Antibody Fv replacements at the surface of a DUF1653 protein

The target is a DUF1653 domain-containing protein from Cytophagales, possibly a single domain of it.

Target sequence: MNQKDYLVKATNNKDYNIRLCEILATGSETEACDKIYIIYKTPEGEYLKRVKHFHPMSGAPDVTYEIISSKEFAHYQQQKLI

The binder is an antibody Fv with a heavy chain (HC) and a light chain (LC), each numbered sequentially.

Starting design: VH: EVQLQESGPSLVKPSQTLSLTCSVTGDSITNQFLSWIRKFPGNKLEYMGYISSRGNTNYHPSLKSRISITRDTSKNQYYLQLNSVTTEDTATYYCASIVDLVWGAGTTVTVSS VL: DIVLTQSPATLSVTPGDSVSLSCRASQSIDDDFHWYQQKSHESPRLLIKYVYYLNSGIPSRFSGSGSGTDFTLSINSVETEDFGMYFCQQELSEIQTFGGGTKLEIK

A model of the two together, with the target as the first chain:
Amino acid sequence: MNQKDYLVKATNNKDYNIRLCEILATGSETEACDKIYIIYKTPEGEYLKRVKHFHPMSGAPDVTYEIISSKEFAHYQQQKLI
Amino acid sequence: EVQLQESGPSLVKPSQTLSLTCSVTGDSITNQFLSWIRKFPGNKLEYMGYISSRGNTNYHPSLKSRISITRDTSKNQYYLQLNSVTTEDTATYYCASIVDLVWGAGTTVTVSS
Amino acid sequence: DIVLTQSPATLSVTPGDSVSLSCRASQSIDDDFHWYQQKSHESPRLLIKYVYYLNSGIPSRFSGSGSGTDFTLSINSVETEDFGMYFCQQELSEIQTFGGGTKLEIK
Repeated sequence: MNQKDYLVKATNNKDYNIRLCEILATGSETEACDKIYIIYKTPEGEYLKRVKHFHPMSGAPDVTYEIISSKEFAHYQQQKLI
Repeated sequence: EVQLQESGPSLVKPSQTLSLTCSVTGDSITNQFLSWIRKFPGNKLEYMGYISSRGNTNYHPSLKSRISITRDTSKNQYYLQLNSVTTEDTATYYCASIVDLVWGAGTTVTVSS
Repeated sequence: DIVLTQSPATLSVTPGDSVSLSCRASQSIDDDFHWYQQKSHESPRLLIKYVYYLNSGIPSRFSGSGSGTDFTLSINSVETEDFGMYFCQQELSEIQTFGGGTKLEIK
């Protein structure tokens, strides 16, 4: 079946179609709360970071999307290459 | 890369505590979220709970009175304890990484007299 | 709990047929949704992660689509090794749930 768009809104207020993206990396972070992240590559060459936030004592986790710089992405790559 | 292996007894008597270990290689468990999942006879899968990278636990409400998920970061292992088992707890038990979506091979546990 | 309802329960096909397996959620979920294959006496095998993304080593005849409450696993030209059980999984809430499965069997 043809699915045209699957749009998410990033913190820069732009919409991104994640079906058109590639997954570059996944991992976890613990700053402030437990987090699971995915870093996508957009068709335009941007780095889109999805973060699932696991808050103690609250219900469902929440998800945010943020564009990160290539410098910031390189930091995540370095952590993975230990 | 990340690899998971369950271990523990294959037979447990009713009313006893089921204890399983999940051994992890290829990553530190401080970078992982780990779920315990079981498959009943008849192929139904049930989420039991997880333990986060920070060590916070989340348990399925149907099990929370008798389940405990713990870890030992120095051994890079996770543990499942399920108290007061009955024959209805007979299942194949899996550990699975939420971050990497990798499953262990599973270990079959029979609860029987 | 979010209930995942898979349909059909059984799908009988001939190798070479193209098929679609359905998974419906009781409420809207994000892209924390995965498809697994499980053959007799084996552990679950991840096919499609995050709705759309083919897992490493999975043949390209498998694809995933959907959003919200309706999700589909498609197999283009079923091969004999594809017969077995298929499960959907959601992770939106802290309580993961699985569908009841679809059995793909030879006609």

Binder residues are labelled HC or LC; all others are the target's. The site includes nonpolar Ile23, Ile36, Ile38 and Phe54, basic Arg19, Arg50 and Lys52, and a loop bearing Asp34. All structures and binding effects are computed, not measured.

Step 1. With LC p.Ser93Leu and LC p.Glu94Phe, the Fv is predicted to bind much more weakly than the starting design. Both original CDR-L3 residues touch Pro61, LC Ser93 only lightly. The variant yields no reliable pose, so crowding by the bulkier pair is only a guess.

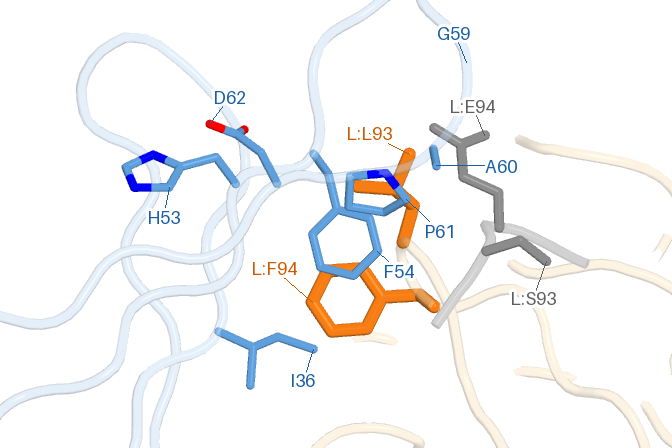
LC p.Ser93Leu and LC p.Glu94Phe overlaid on the earlier pose near Phe54 and Pro61, with old side chains gray, new ones orange and target residues blue. Dashes in these pictures mark polar contacts in a single prediction; some don't hold up in repeat predictions, and the text doesn't count them.

Step 2. HC p.Asp100Gly and LC p.Tyr50Phe leave predicted binding essentially unchanged and are not kept. HC position 100 loses only a glancing contact with Thr26. LC Phe50 rests against Ile23 and Ile38 as the tyrosine does, suggesting that the hydroxyl is dispensable.

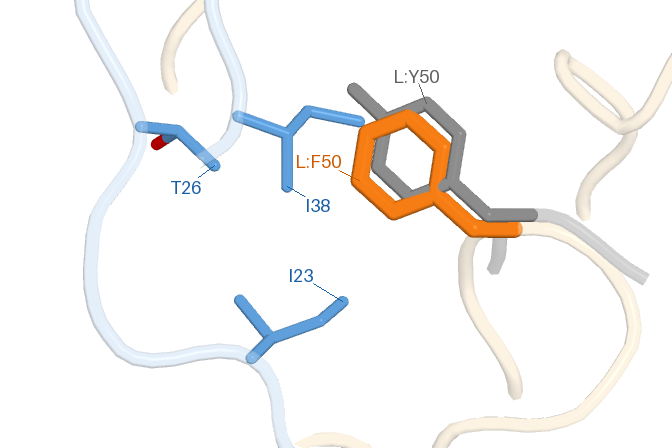
LC p.Tyr50Phe with Ile23, Thr26 and Ile38.

Step 3. Carrying HC p.Ser53Pro and LC p.Tyr53Asn, the Fv is predicted to bind more tightly and becomes the best design so far. In CDR-H2, HC Pro53 trades hydrogen bonds to Ser28 and Asp34 for packing against Thr30 and Asp34, and may stiffen the loop. In CDR-L2, LC Asn53 retains only the tyrosine's Ile23 contact, while LC Asp31 gains a hydrogen bond to Tyr65. Either replacement could be responsible.

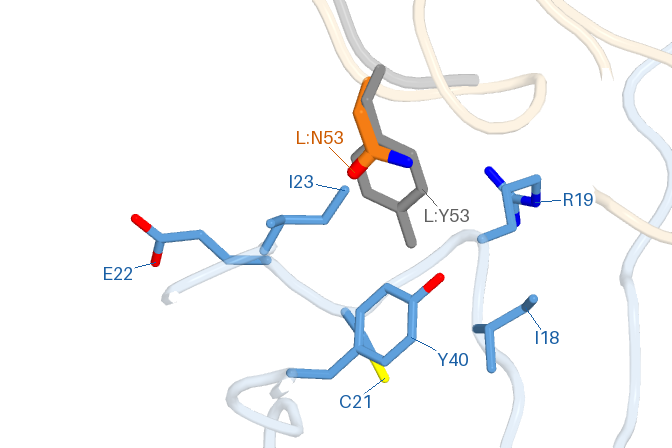
LC p.Tyr53Asn with Ile18, Glu22, Ile23 and Tyr40.

Step 4. HC p.Asp27Glu with LC p.Asp32Leu is predicted to bind more weakly and is dropped. HC position 27 has no stable target contact in either form. In CDR-L1, LC Leu32 touches Arg50 but cannot reproduce the aspartate's salt bridges to Arg50 and Lys52, the likelier cause.

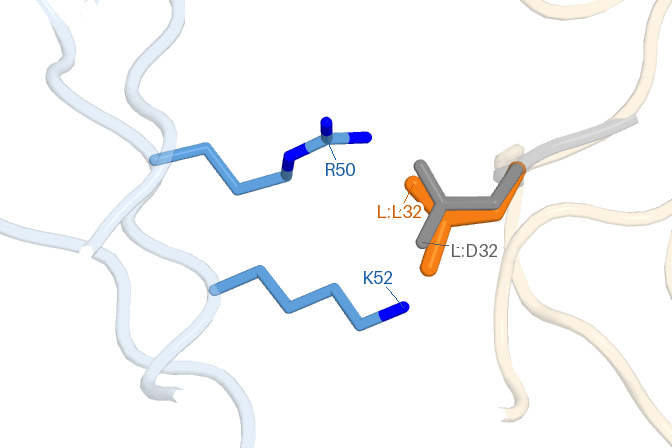
LC p.Asp32Leu with Arg50 and Lys52.

Step 5. The variant with LC p.Asp32Tyr and LC p.Tyr50Arg is predicted to bind far more weakly and is discarded. No dependable pose emerges. Removing the salt-bridging acid and replacing the ring beside Ile23 and Ile38 with a cation plausibly both suit this basic region poorly.

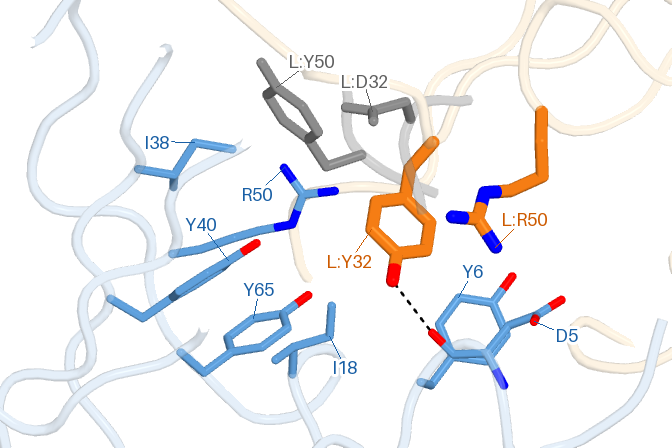
LC p.Asp32Tyr and LC p.Tyr50Arg with Ile38, Tyr40 and Arg50.

Step 6. After HC p.Ile98Met and LC p.Tyr52Gly, the Fv is predicted to bind more tightly, and both are carried forward. In CDR-H3, flexible HC Met98 reaches the Phe54 ring, whereas isoleucine only grazes Ile36. LC Gly52 gives up contacts with Tyr6, Ile18 and Arg19, but LC Val51 now meets Arg19, and LC Asp31 shifts its salt bridge from Arg50 to Arg19. These gains may outweigh the lost ring.

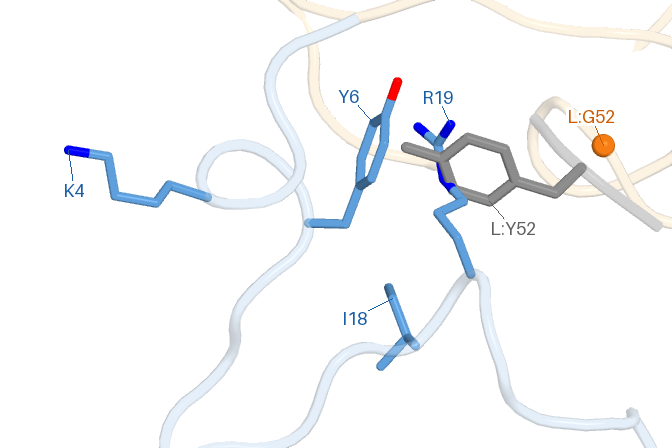
LC p.Tyr52Gly with Tyr6, Ile18 and Arg19.

Step 7. HC p.Arg54Ile plus LC p.Tyr50Arg is predicted to bind much more weakly and is not retained. The pose shifts, and HC Ile54 loses the arginine's hydrogen bonds and packing along the loop from Thr30 to Asp34. LC Arg50 lies near the target's Arg50, suggesting repulsion, although neither replacement is tested alone.

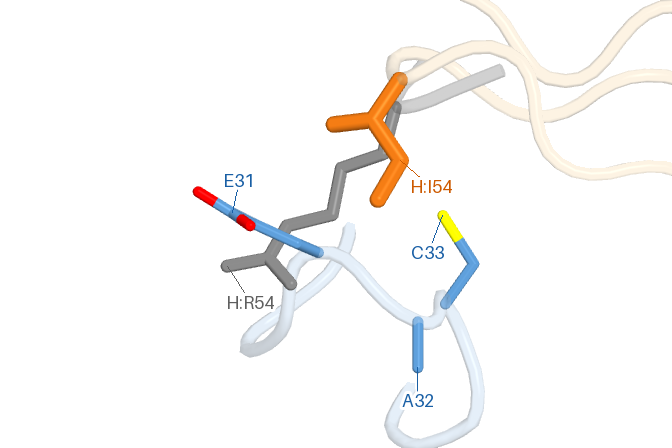
HC p.Arg54Ile near Glu31, Ala32 and Cys33, with the old binder overlaid on the new pose.

Step 8. Predicted binding holds steady with HC p.Arg54Leu and LC p.Glu91Asp, and neither is adopted. HC Leu54 forfeits hydrogen bonds to Thr30 and Ala32 but preserves the loop packing and the main-chain bond to Asp34, so the charge seems unnecessary. LC Asp91 keeps the main-chain bond to Lys52.

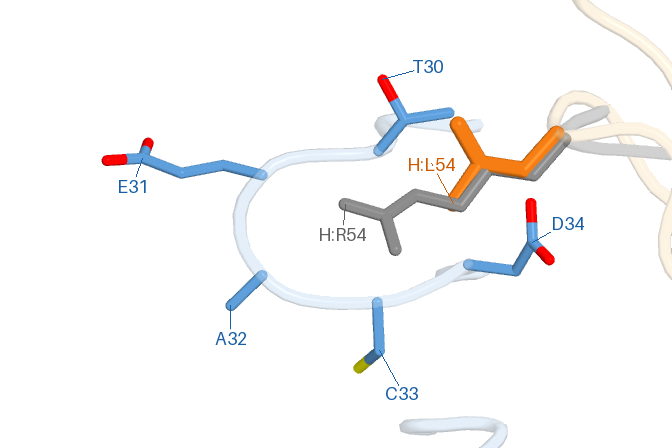
HC p.Arg54Leu with Thr30, Cys33 and Asp34.

Step 9. Combining LC p.Asp31Thr, LC p.Gly52Trp and LC p.Leu92Ser gives an Fv predicted to bind more tightly, now the best design so far. The broad ring of LC Trp52 covers Tyr6, Ile18 and Arg19, where glycine offers nothing. LC Thr31 exchanges the Arg19 salt bridge for contact with Tyr6, and LC position 92 stays peripheral. The added packing is a plausible, though not isolated, cause.

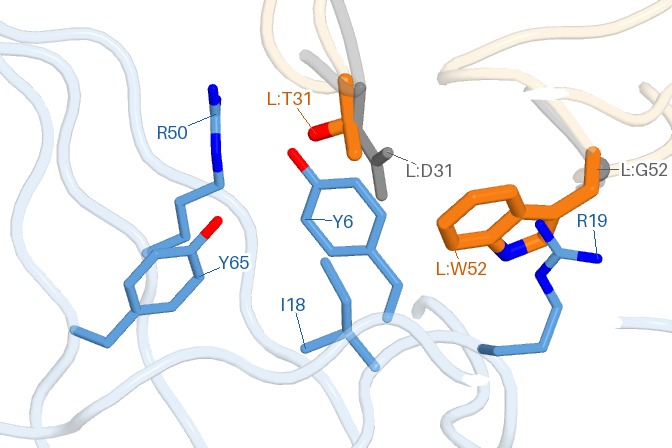
LC p.Asp31Thr and LC p.Gly52Trp with Tyr6, Ile18 and Arg19.

Step 10. HC p.Arg54Leu with HC p.Asp100Gln is predicted to bind about as tightly as the best design so far, which stands. HC Leu54 again lies along the Asp34 loop without the hydrogen bond to Thr30. HC Gln100, like the aspartate, only brushes Thr26.

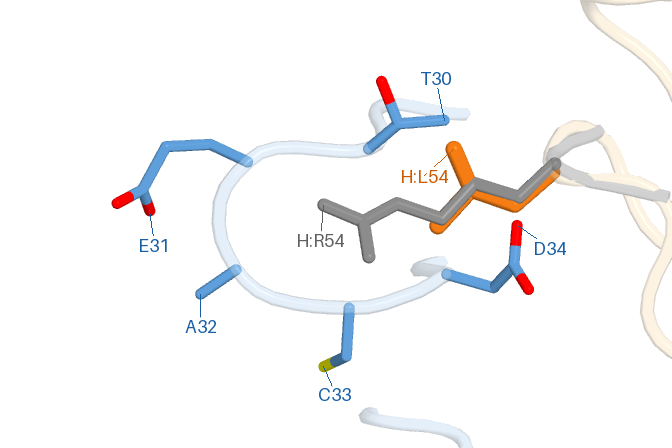
HC p.Arg54Leu with the loop from Thr30 to Asp34.

Step 11. With HC p.Phe33Asn and LC p.Tyr50Trp, the Fv is predicted to bind more weakly, and both are dropped. In CDR-H1, HC Asn33 hydrogen-bonds to Ser28 but abandons the ring's packing against Asp34, Lys35, Ile36 and Phe54. LC Trp50 adds contact with Thr26, and the pose moves. Lost nonpolar contact may be the cost.

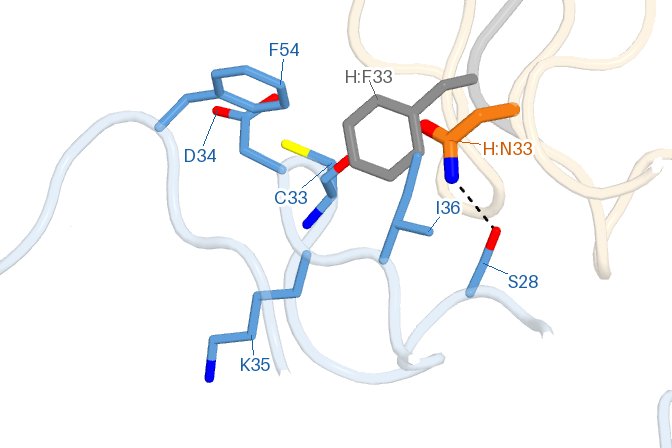
HC p.Phe33Asn with Ser28, Ile36 and Phe54.

Step 12. LC p.Asp30Gly and LC p.Thr31Asp make no appreciable difference to predicted binding and are not kept. The salt bridge to Arg50 passes from LC Asp30 to LC Asp31, which still touches Tyr6. An acid at either position apparently serves.

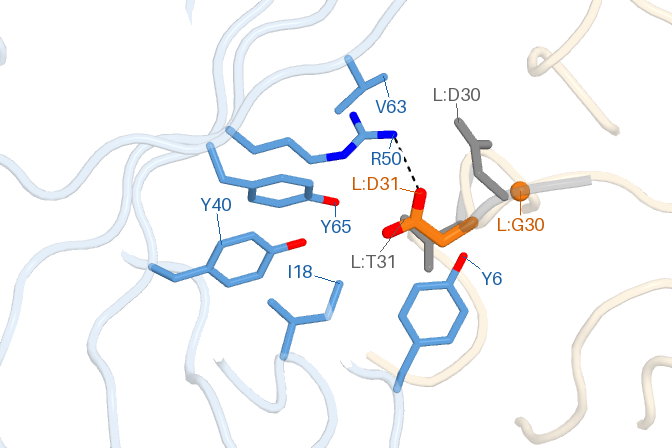
LC p.Asp30Gly and LC p.Thr31Asp with Tyr6 and Arg50.

Step 13. Predicted binding stays level with HC p.Val99Ile and LC p.Glu94Leu, so neither is retained. HC Ile99 adds Ser28 to the valine's contacts with Gly27 and Ile36. LC Leu94 extends beyond Gly59 to Phe54 and Pro61. The extra packing brings no evident benefit, but LC position 94 tolerates a nonpolar residue.

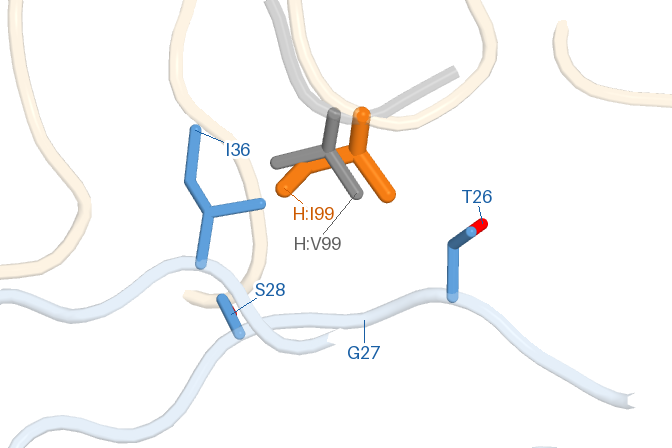
HC p.Val99Ile with Gly27, Ser28 and Ile36.

Step 14. The Fv bearing HC p.Phe33Tyr, LC p.Asn53Gly and LC p.Ser92Ala is predicted to bind far more weakly and is discarded. HC Tyr33 keeps the ring's packing and adds hydrogen bonds to the Asp34 and Lys35 backbone. LC Gly53 loses Ile23, and LC Ala92 remains marginal. These contacts do not explain so large a decline.

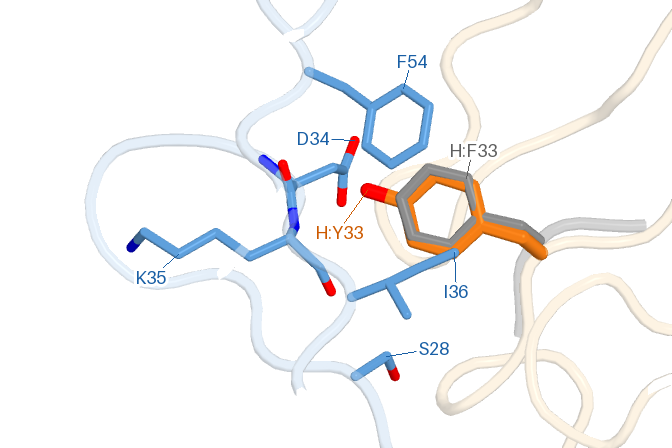
HC p.Phe33Tyr with Asp34, Lys35, Ile36 and Phe54.

Step 15. HC p.Phe33Leu and HC p.Tyr50Arg leave predicted binding much as it is and are not adopted. HC Leu33 loses Asp34 and Lys35 but keeps Ile36 and Phe54, suggesting that nonpolar character matters more than aromaticity. HC Arg50 contacts Phe54 as the tyrosine does.

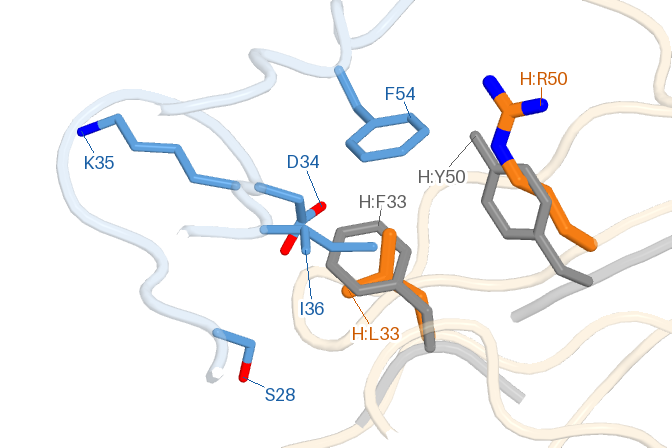
HC p.Phe33Leu and HC p.Tyr50Arg with Ile36 and Phe54.

The best design overall comes from step 9 and is predicted to bind far more tightly than the start, with a confidently modelled interface. It carries HC p.Ser53Pro, HC p.Ile98Met, LC p.Asp31Thr, LC p.Tyr52Trp, LC p.Tyr53Asn and LC p.Leu92Ser.

Final design: VH: EVQLQESGPSLVKPSQTLSLTCSVTGDSITNQFLSWIRKFPGNKLEYMGYISPRGNTNYHPSLKSRISITRDTSKNQYYLQLNSVTTEDTATYYCASMVDLVWGAGTTVTVSS VL: DIVLTQSPATLSVTPGDSVSLSCRASQSIDTDFHWYQQKSHESPRLLIKYVWNLNSGIPSRFSGSGSGTDFTLSINSVETEDFGMYFCQQESSEIQTFGGGTKLEIK

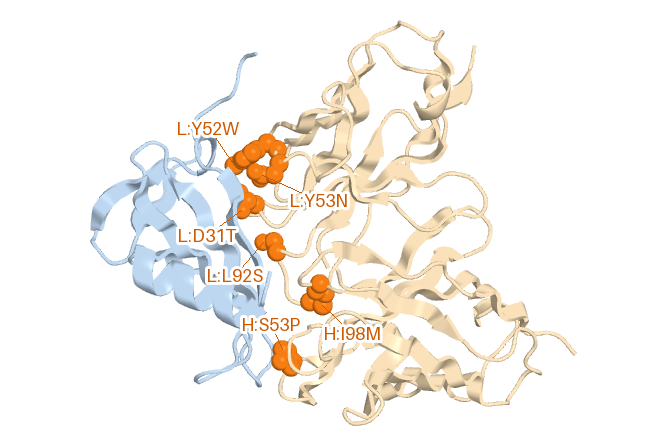
The final complex, with the target pale blue, the binder pale orange and side chains differing from the start as orange spheres.

The predictions favor nonpolar side chains against Ile36 and Phe54: phenylalanine or leucine at HC 33, methionine at HC 98, and valine or isoleucine at HC 99. Along the Asp34 loop, they favor HC Pro53 and arginine or leucine at HC 54, with HC Ser52 supplying a hydrogen bond. The light chain fares best with Asp32 facing the target's Arg50 and Lys52, another acid at LC 30 or 31, and tyrosine or phenylalanine at LC 50. LC Trp52 covers Tyr6, Ile18 and Arg19, while LC Asn53 meets Ile23.

Although tested only in combination, the changes to avoid are loss of the acid at LC 32, arginine at LC 50, isoleucine at HC 54, asparagine or tyrosine at HC 33, glycine at LC 53, and paired bulky residues at LC 93 and 94.